The target is a FeoA family protein from Neglectibacter.

Target sequence: MNQNFQLNDLRPGQTASVSSLSVEGTMRRRLQDMGLIEGTRVECIGVSPLGDPAAYLIRGAVVALRKKDAGGIGIEGSSISRSRETSPSFSRRKGDRPAAHTVPLGTVRD

Starting binder sequence: SPKKIRRFKYLFRKLIKYIKNPKKYKISKEDLKDLAEFLLHLAEDLYKKDPSSPFLKIAIKILKKILKILDQ

Predicted structure:
Amino acid sequence: MNQNFQLNDLRPGQTASVSSLSVEGTMRRRLQDMGLIEGTRVECIGVSPLGDPAAYLIRGAVVALRKKDAGGIGIEGSSISRSRETSPSFSRRKGDRPAAHTVPLGTVRD
Amino acid sequence: SPKKIRRFKYLFRKLIKYIKNPKKYKISKEDLKDLAEFLLHLAEDLYKKDPSSPFLKIAIKILKKILKILDQ
Repeated sequence: MNQNFQLNDLRPGQTASVSSLSVEGTMRRRLQDMGLIEGTRVECIGVSPLGDPAAYLIRGAVVALRKKDAGGIGIEGSSISRSRETSPSFSRRKGDRPAAHTVPLGTVRD
Repeated sequence: SPKKIRRFKYLFRKLIKYIKNPKKYKISKEDLKDLAEFLLHLAEDLYKKDPSSPFLKIAIKILKKILKILDQ
């Protein structure tokens, strides 16, 4: 039941909701200015090959954070999910099937 | 890897966009430095796997210059 997850636990392609901010000082101010608040969805885009820093997507902005700072950002473990962009988008999304149910065959899509 | 190169290019363009107009994106000097460092690490790793890439070679040079300026 213990869901003490931190942002640096997020793997590339995963998203989660922020549950807390324990970072201090100017880093806290920077993150809050970008809109990193409780409930904000964050995606891990990638981790440096050297292990630090890692890049995250926050409200449309890309930020690189070190483990020291990302470890001060709590995430809700139950909110961890895969990003929509990491699903098999290069293959066929389930919604990419023909629209036979909603649109008659031959309907122009704008 | 084509997917990794596309991701690198996307993030590199974001960095350049932030540098050109940091007030618009509320991006601090520290944010730029950390992102540039991440991109440099990624570019160097990709370059090891494709040492003939003129794009990665140039990108590494640009990223090192950016970091030098930001470290002043």

All structures and outcomes here are computed, with each effect judged by comparing predicted interfaces, and none is measured.

Design 1. Is the binder mutation Y18W one to worry about or to welcome?

Result: One to worry about; binding is predicted to worsen sharply. In the baseline, the best design so far, Y18 on the binder's first helix rests against target V62 and hydrogen-bonds to its backbone. With tryptophan, the binder has no reliable placement. The larger ring lacks tyrosine's hydroxyl and probably cannot reproduce that fit.

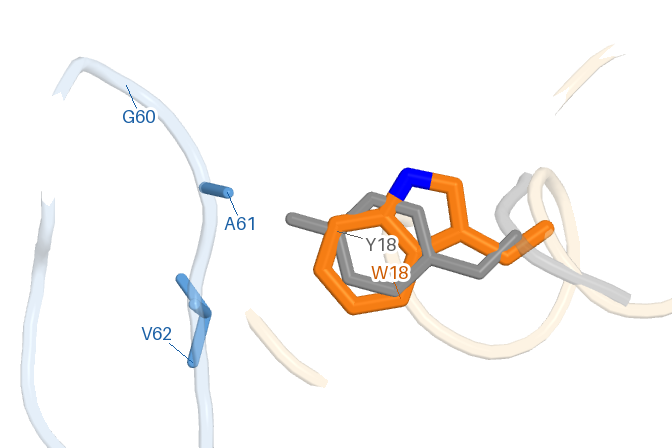
Y18W is overlaid on the baseline pose near target G60, A61 and V62, with the old side chain gray, the new one orange and the target's residues blue. Each close-up shows one of several predicted models, with close polar atoms joined by dashes; only those that persist from model to model count as bonds in the text.

Design 2. Is it worth making D31V and E37A together?

Result: Probably not; predicted binding falls steeply. Both positions lie on the binder's second helix, where D31 forms a salt bridge with target R30 and E37 with target R66. Valine and alanine cannot pair with arginine, and no convincing complex emerges. The lost charges are a plausible cause, though either mutation could be responsible.

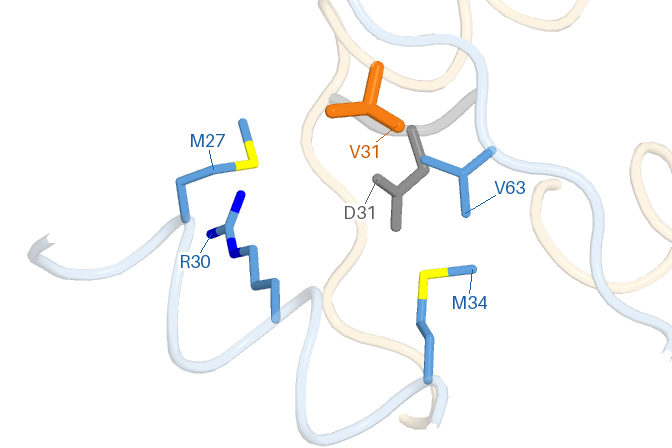
D31V is shown with target M27, R30, M34 and V63.

Design 3. Does R7H with E37F help, hurt or make no difference?

Result: It hurts the prediction badly, leaving the binder's position uncertain. In the baseline, R7 on the first helix lies against target I45 and hydrogen-bonds to its backbone. Histidine has less reach, while phenylalanine at 37 offers no negative charge to target R66. Their separate costs are unknown.

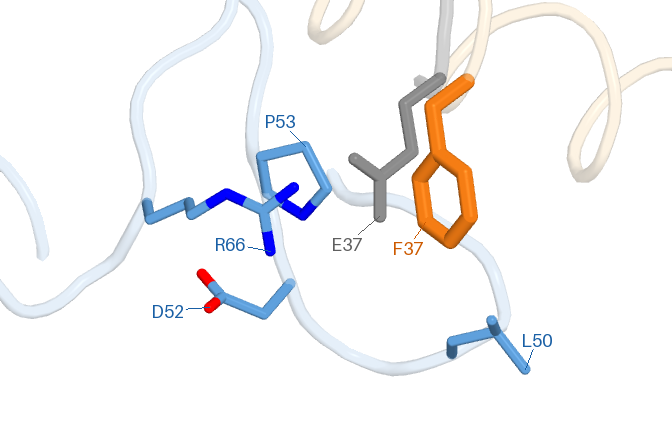
E37F is shown with target L50, D52, P53 and R66.

Design 4. After Y18N and E37K, does the binder attach better than before?

Result: No, it is predicted to attach far less well. The short N18 only grazes target V62, and K37, which now shares the charge of target R66, finds no lasting partner. The binder shifts, making new contacts through L11, K14 and L35, but D34 leaves target A64 and H41 loses its hydrogen bond to target S48. The new packing apparently cannot make up for the losses.

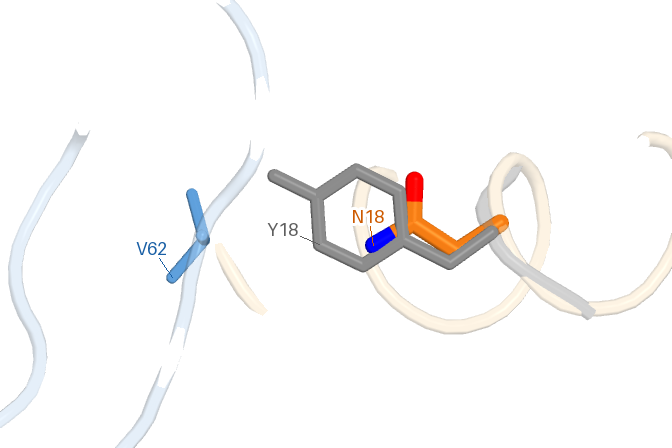
Y18N is shown beside target V62, with the old binder overlaid on the new pose.

Design 5. Should the pairing of K26I and F38Y worry us or encourage us?

Result: It should worry us, as much weaker binding is expected. The binder's loop residue K26 only brushes target D33 and M34, whereas I26 presses a nonpolar side chain against the acidic D33. On the second helix, Y38 covers the same target patch as F38: G46, V47, S48, P53, A54 and A55. Binder R7 also loses its hydrogen bond to target I45. This design alone cannot separate the two mutations.

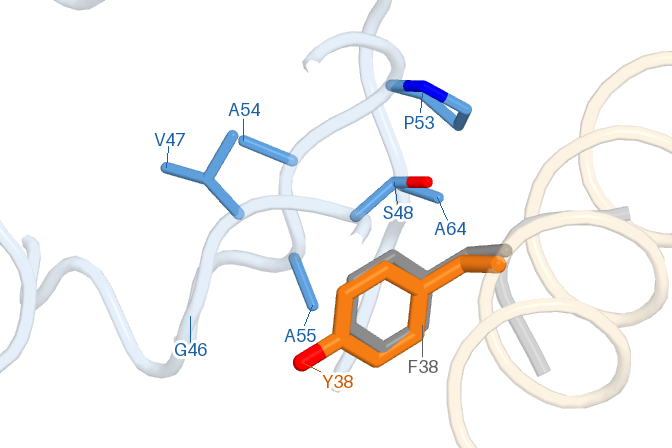
F38Y is shown with target G46, V47, S48, P53, A54, A55 and A64.

Design 6. Would D31T plus E37D be worthwhile?

Result: Probably not; a large drop in binding is predicted, with no dependable pose. Threonine removes the charge that pairs with target R30. Aspartate keeps the charge at 37 but is one carbon shorter, which may put target R66 out of reach. Keeping an acid at 37 is not enough to rescue this pair.

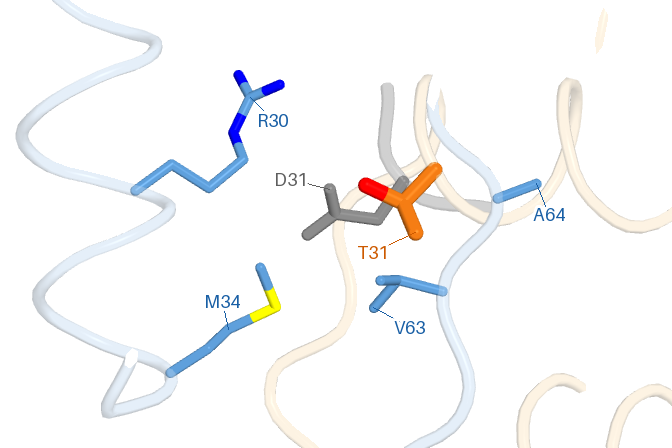
D31T is shown with target R30, M34, V63 and A64.

Design 7. How does H41Q with D45Y rate: helpful, harmful or neutral?

Result: Very harmful to predicted binding. These second-helix residues face a target loop: H41 hydrogen-bonds to S48 and lies against S48 and L50, while D45 touches P49. The variant cannot be placed with confidence. Glutamine may be a poor stand-in for the histidine ring, or tyrosine may crowd the loop.

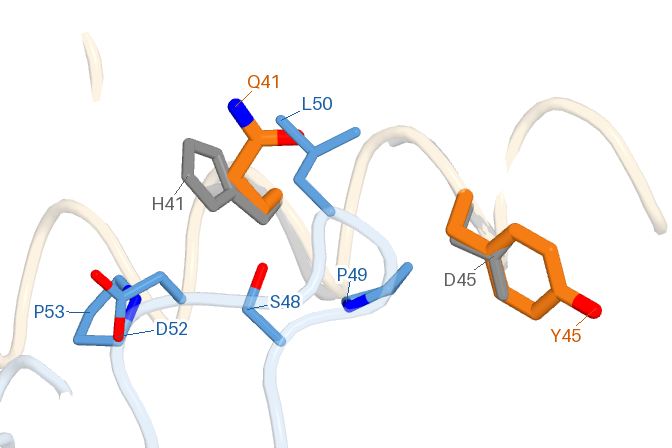
H41Q and D45Y are overlaid on the baseline pose near target S48, P49, L50, D52 and P53.

Design 8. Do L11I and H41W give a firmer hold on the target?

Result: No, the modelled hold is much weaker. On the first helix, I11 keeps leucine's contacts with target I45 and V62. W41 lies against target V47, S48 and P49 but lacks histidine's hydrogen bond to S48. The binder moves: R7 trades its bond to target I45 for a salt bridge with target E43, and binder S28 lets go of target R30. Tryptophan's bulk could explain the movement, but isoleucine's branching may also contribute.

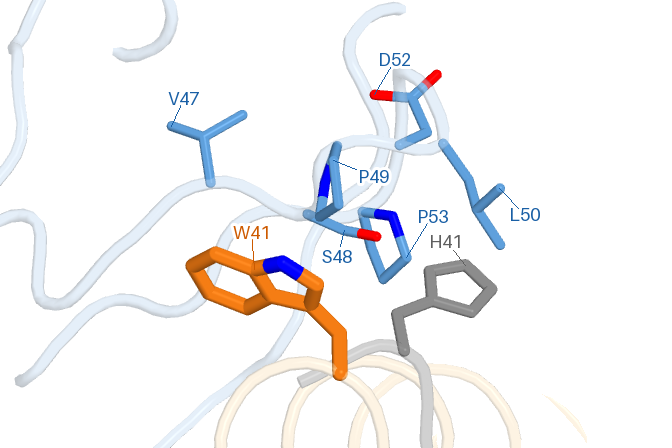
H41W is shown with target V47, S48, P49, L50, D52 and P53.

Design 9. Is R7A cause for concern or for optimism?

Result: Concern; predicted binding deteriorates greatly, and no trustworthy pose remains. Alanine can neither donate a side-chain hydrogen bond to the backbone of target I45 nor cover that residue as arginine does. Since this is the only mutation, the baseline appears to rely on that long side chain.

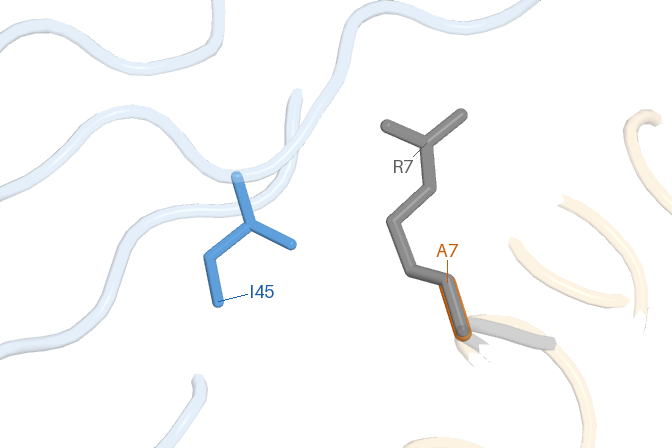
R7A is overlaid on the baseline pose beside target I45.

Design 10. Is there anything to gain from L42K?

Result: Probably not; binding is expected to fall a long way. L42, on the second helix, only skims target P49, and K42 skims target V47 instead. Elsewhere, binder R7 loses its bond to target I45 and binder S28 its packing against target R30. Such light local contacts hardly explain the drop, though a charge may be unwelcome beside these nonpolar residues.

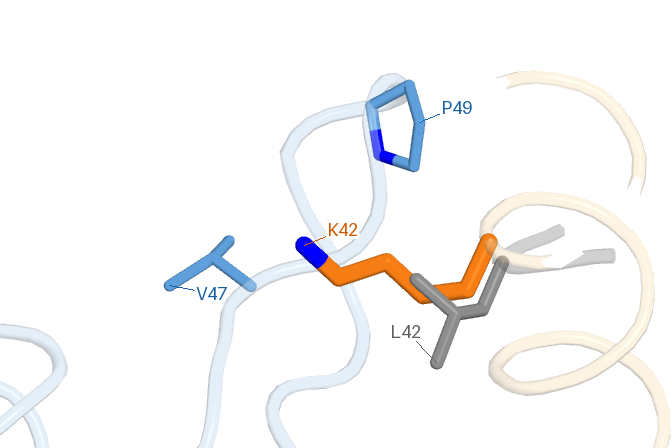
L42K is shown with target V47 and P49.

Design 11. Does F38Y alone help, hurt or leave things unchanged?

Result: It helps predicted binding, and this design becomes the baseline. Tyrosine keeps the ring's broad contact with target G46 to S48 and P53 to A55, and binder L42 now settles against target P49. The added hydroxyl shows no hydrogen bond to the target, so the gain may come from subtly better seating. It also suggests that K26I, alone or in combination, causes the loss in design 5.

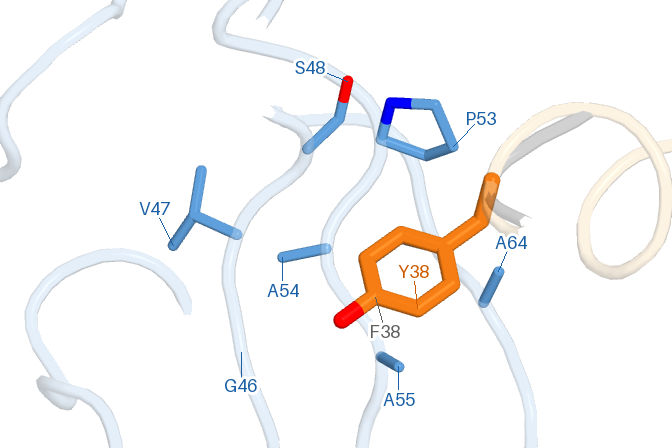
F38Y is shown among target G46, V47, S48, P53, A54, A55 and A64.

Design 12. With K26E and D31E, does the binder attach more tightly?

Result: No, it is predicted to attach less well. E31 preserves the salt bridge with target R30 and packs against it, but E26 brings a negative charge close to target D33. The pose shifts, with binder E37 meeting target P53 and binder L42 leaving target P49. Repulsion at 26 is a reasonable suspect, although the longer acid at 31 may play a part.

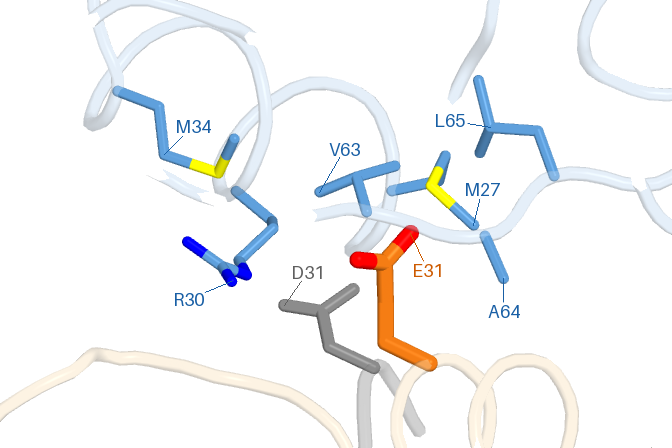
D31E is shown with target M27, R30, M34, V63, A64 and L65.

Design 13. Should we be uneasy or hopeful about L42E with D45H?

Result: Uneasy; the computed binding is far poorer. H45 still lies against target P49, but E42 makes only glancing contact with target V47 and P49, where leucine packs on the proline. The binder shifts and H41 stops packing on target S48. Together with L42K, this suggests that position 42 prefers a nonpolar side chain, though D45H is not tested alone.

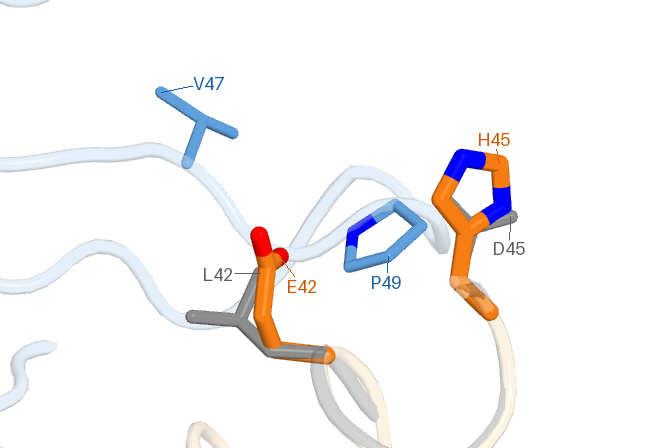
L42E and D45H are shown near target V47 and P49, with the old binder overlaid on the new pose.

Design 14. Are R7K and Y10R worth adopting?

Result: Probably, yes. A gain in binding is predicted, and both mutations join the baseline. Lysine, long and positive like arginine, keeps the hydrogen bond to the backbone of target I45 and also packs against that residue. Nearby on the first helix, neither Y10 nor R10 touches the target consistently, while binder K14 gains contact with target V62. Closer packing along this helix may explain the gain, but neither mutation can claim it alone.

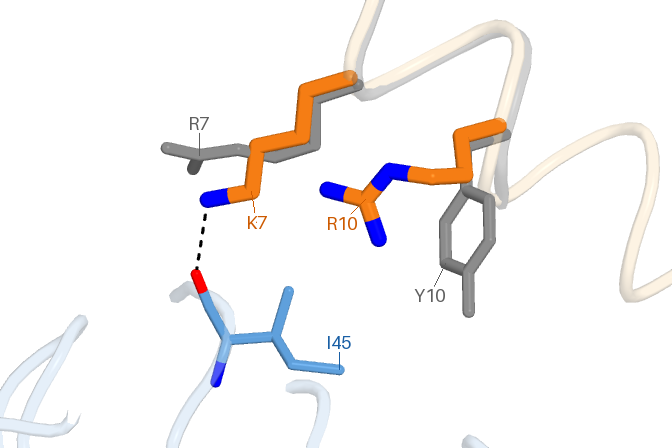
R7K and Y10R are shown with target I45.

Design 15. Is the combination of I27K and D34T helpful, harmful or neutral?

Result: Helpful, according to the prediction, so both enter the baseline. In the binder's loop, I27 scarcely reaches target A61, whereas K27 hydrogen-bonds to the backbone of target V62. On the second helix, D34 has salt bridges with target R30 and R66 and touches A64. T34 gives up those bridges but nestles against target P53, A64, L65 and R66. The new bond and wider packing seem to outweigh the lost charge pairs, perhaps because other binder acids still serve both arginines.

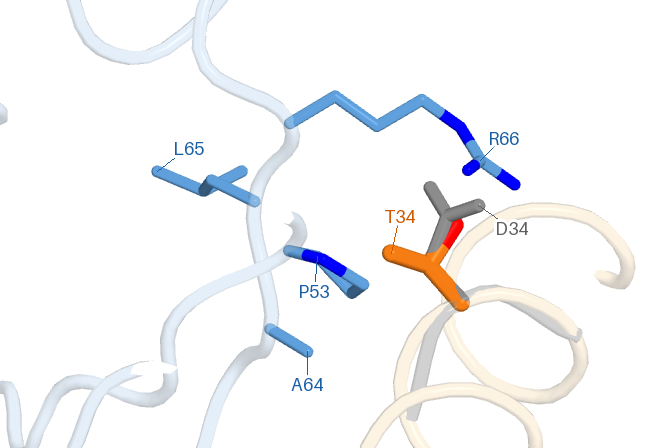
D34T is shown with target P53, A64, L65 and R66, with the old binder overlaid on the new pose.

Design 16. Do K7T and S28V make the binder attach any better?

Result: No, predicted binding is about as before, and the baseline stays. K7 has no persistent target contact in this baseline, and T7 only grazes target I45. In the loop, V28 packs against target R30, which S28 merely brushes. Position 7 seems to matter less than in design 9, although opposing effects of the two mutations could be cancelling.

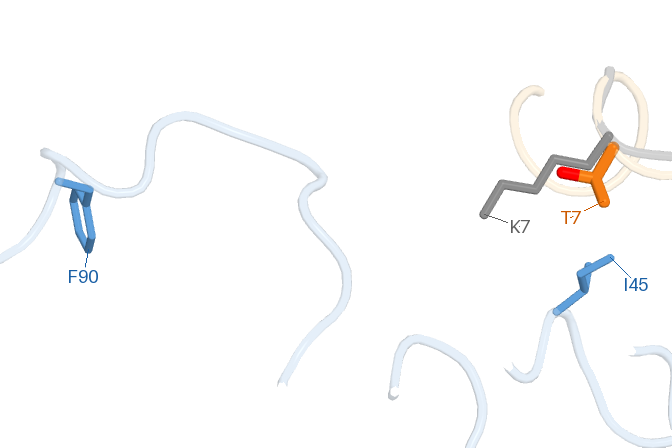
K7T is shown with target I45 and F90.

The best design overall is design 15, carrying R7K, Y10R, I27K, D34T and F38Y. Its modelled interface is confident, and it is predicted to bind far better than the starting binder.

Final binder sequence: SPKKIRKFKRLFRKLIKYIKNPKKYKKSKEDLKTLAEYLLHLAEDLYKKDPSSPFLKIAIKILKKILKILDQ

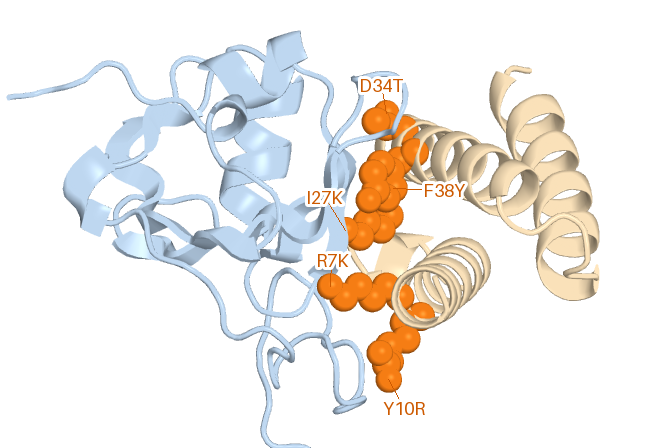
The final complex is shown with the target pale blue, the binder pale orange and the side chains that differ from the start as orange spheres.

The predictions favor a binder that covers the target's strands and bonds to their exposed backbone. An aromatic ring at binder position 38, with tyrosine preferred to phenylalanine, spans target G46 to S48 and P53 to A55. Binder L11, K14, Y18 and L35 gather around target V62, whose backbone takes hydrogen bonds from Y18 and K27. A compact threonine at 34, introduced together with K27, fits against target P53 and A64 to R66.

Around this core, the models favor acids facing the target's arginines: binder D31 for R30, and binder E30 and E37 for R66. Along the target loop from S48 to D52, they favor a hydrogen-bonding histidine at binder position 41 and a nonpolar leucine at 42, with D45 also touching target P49. A long, positive side chain at 7 supports the earlier designs but appears less important in the final one.

The predictions argue against tryptophan at 18, a charge at 42, and alanine at 7 in the starting binder. With less certainty, because these mutations come in pairs, they also discourage removing the acids at 31 and 37, shortening Y18, replacing H41, and putting a nonpolar or acidic residue at 26 beside target D33.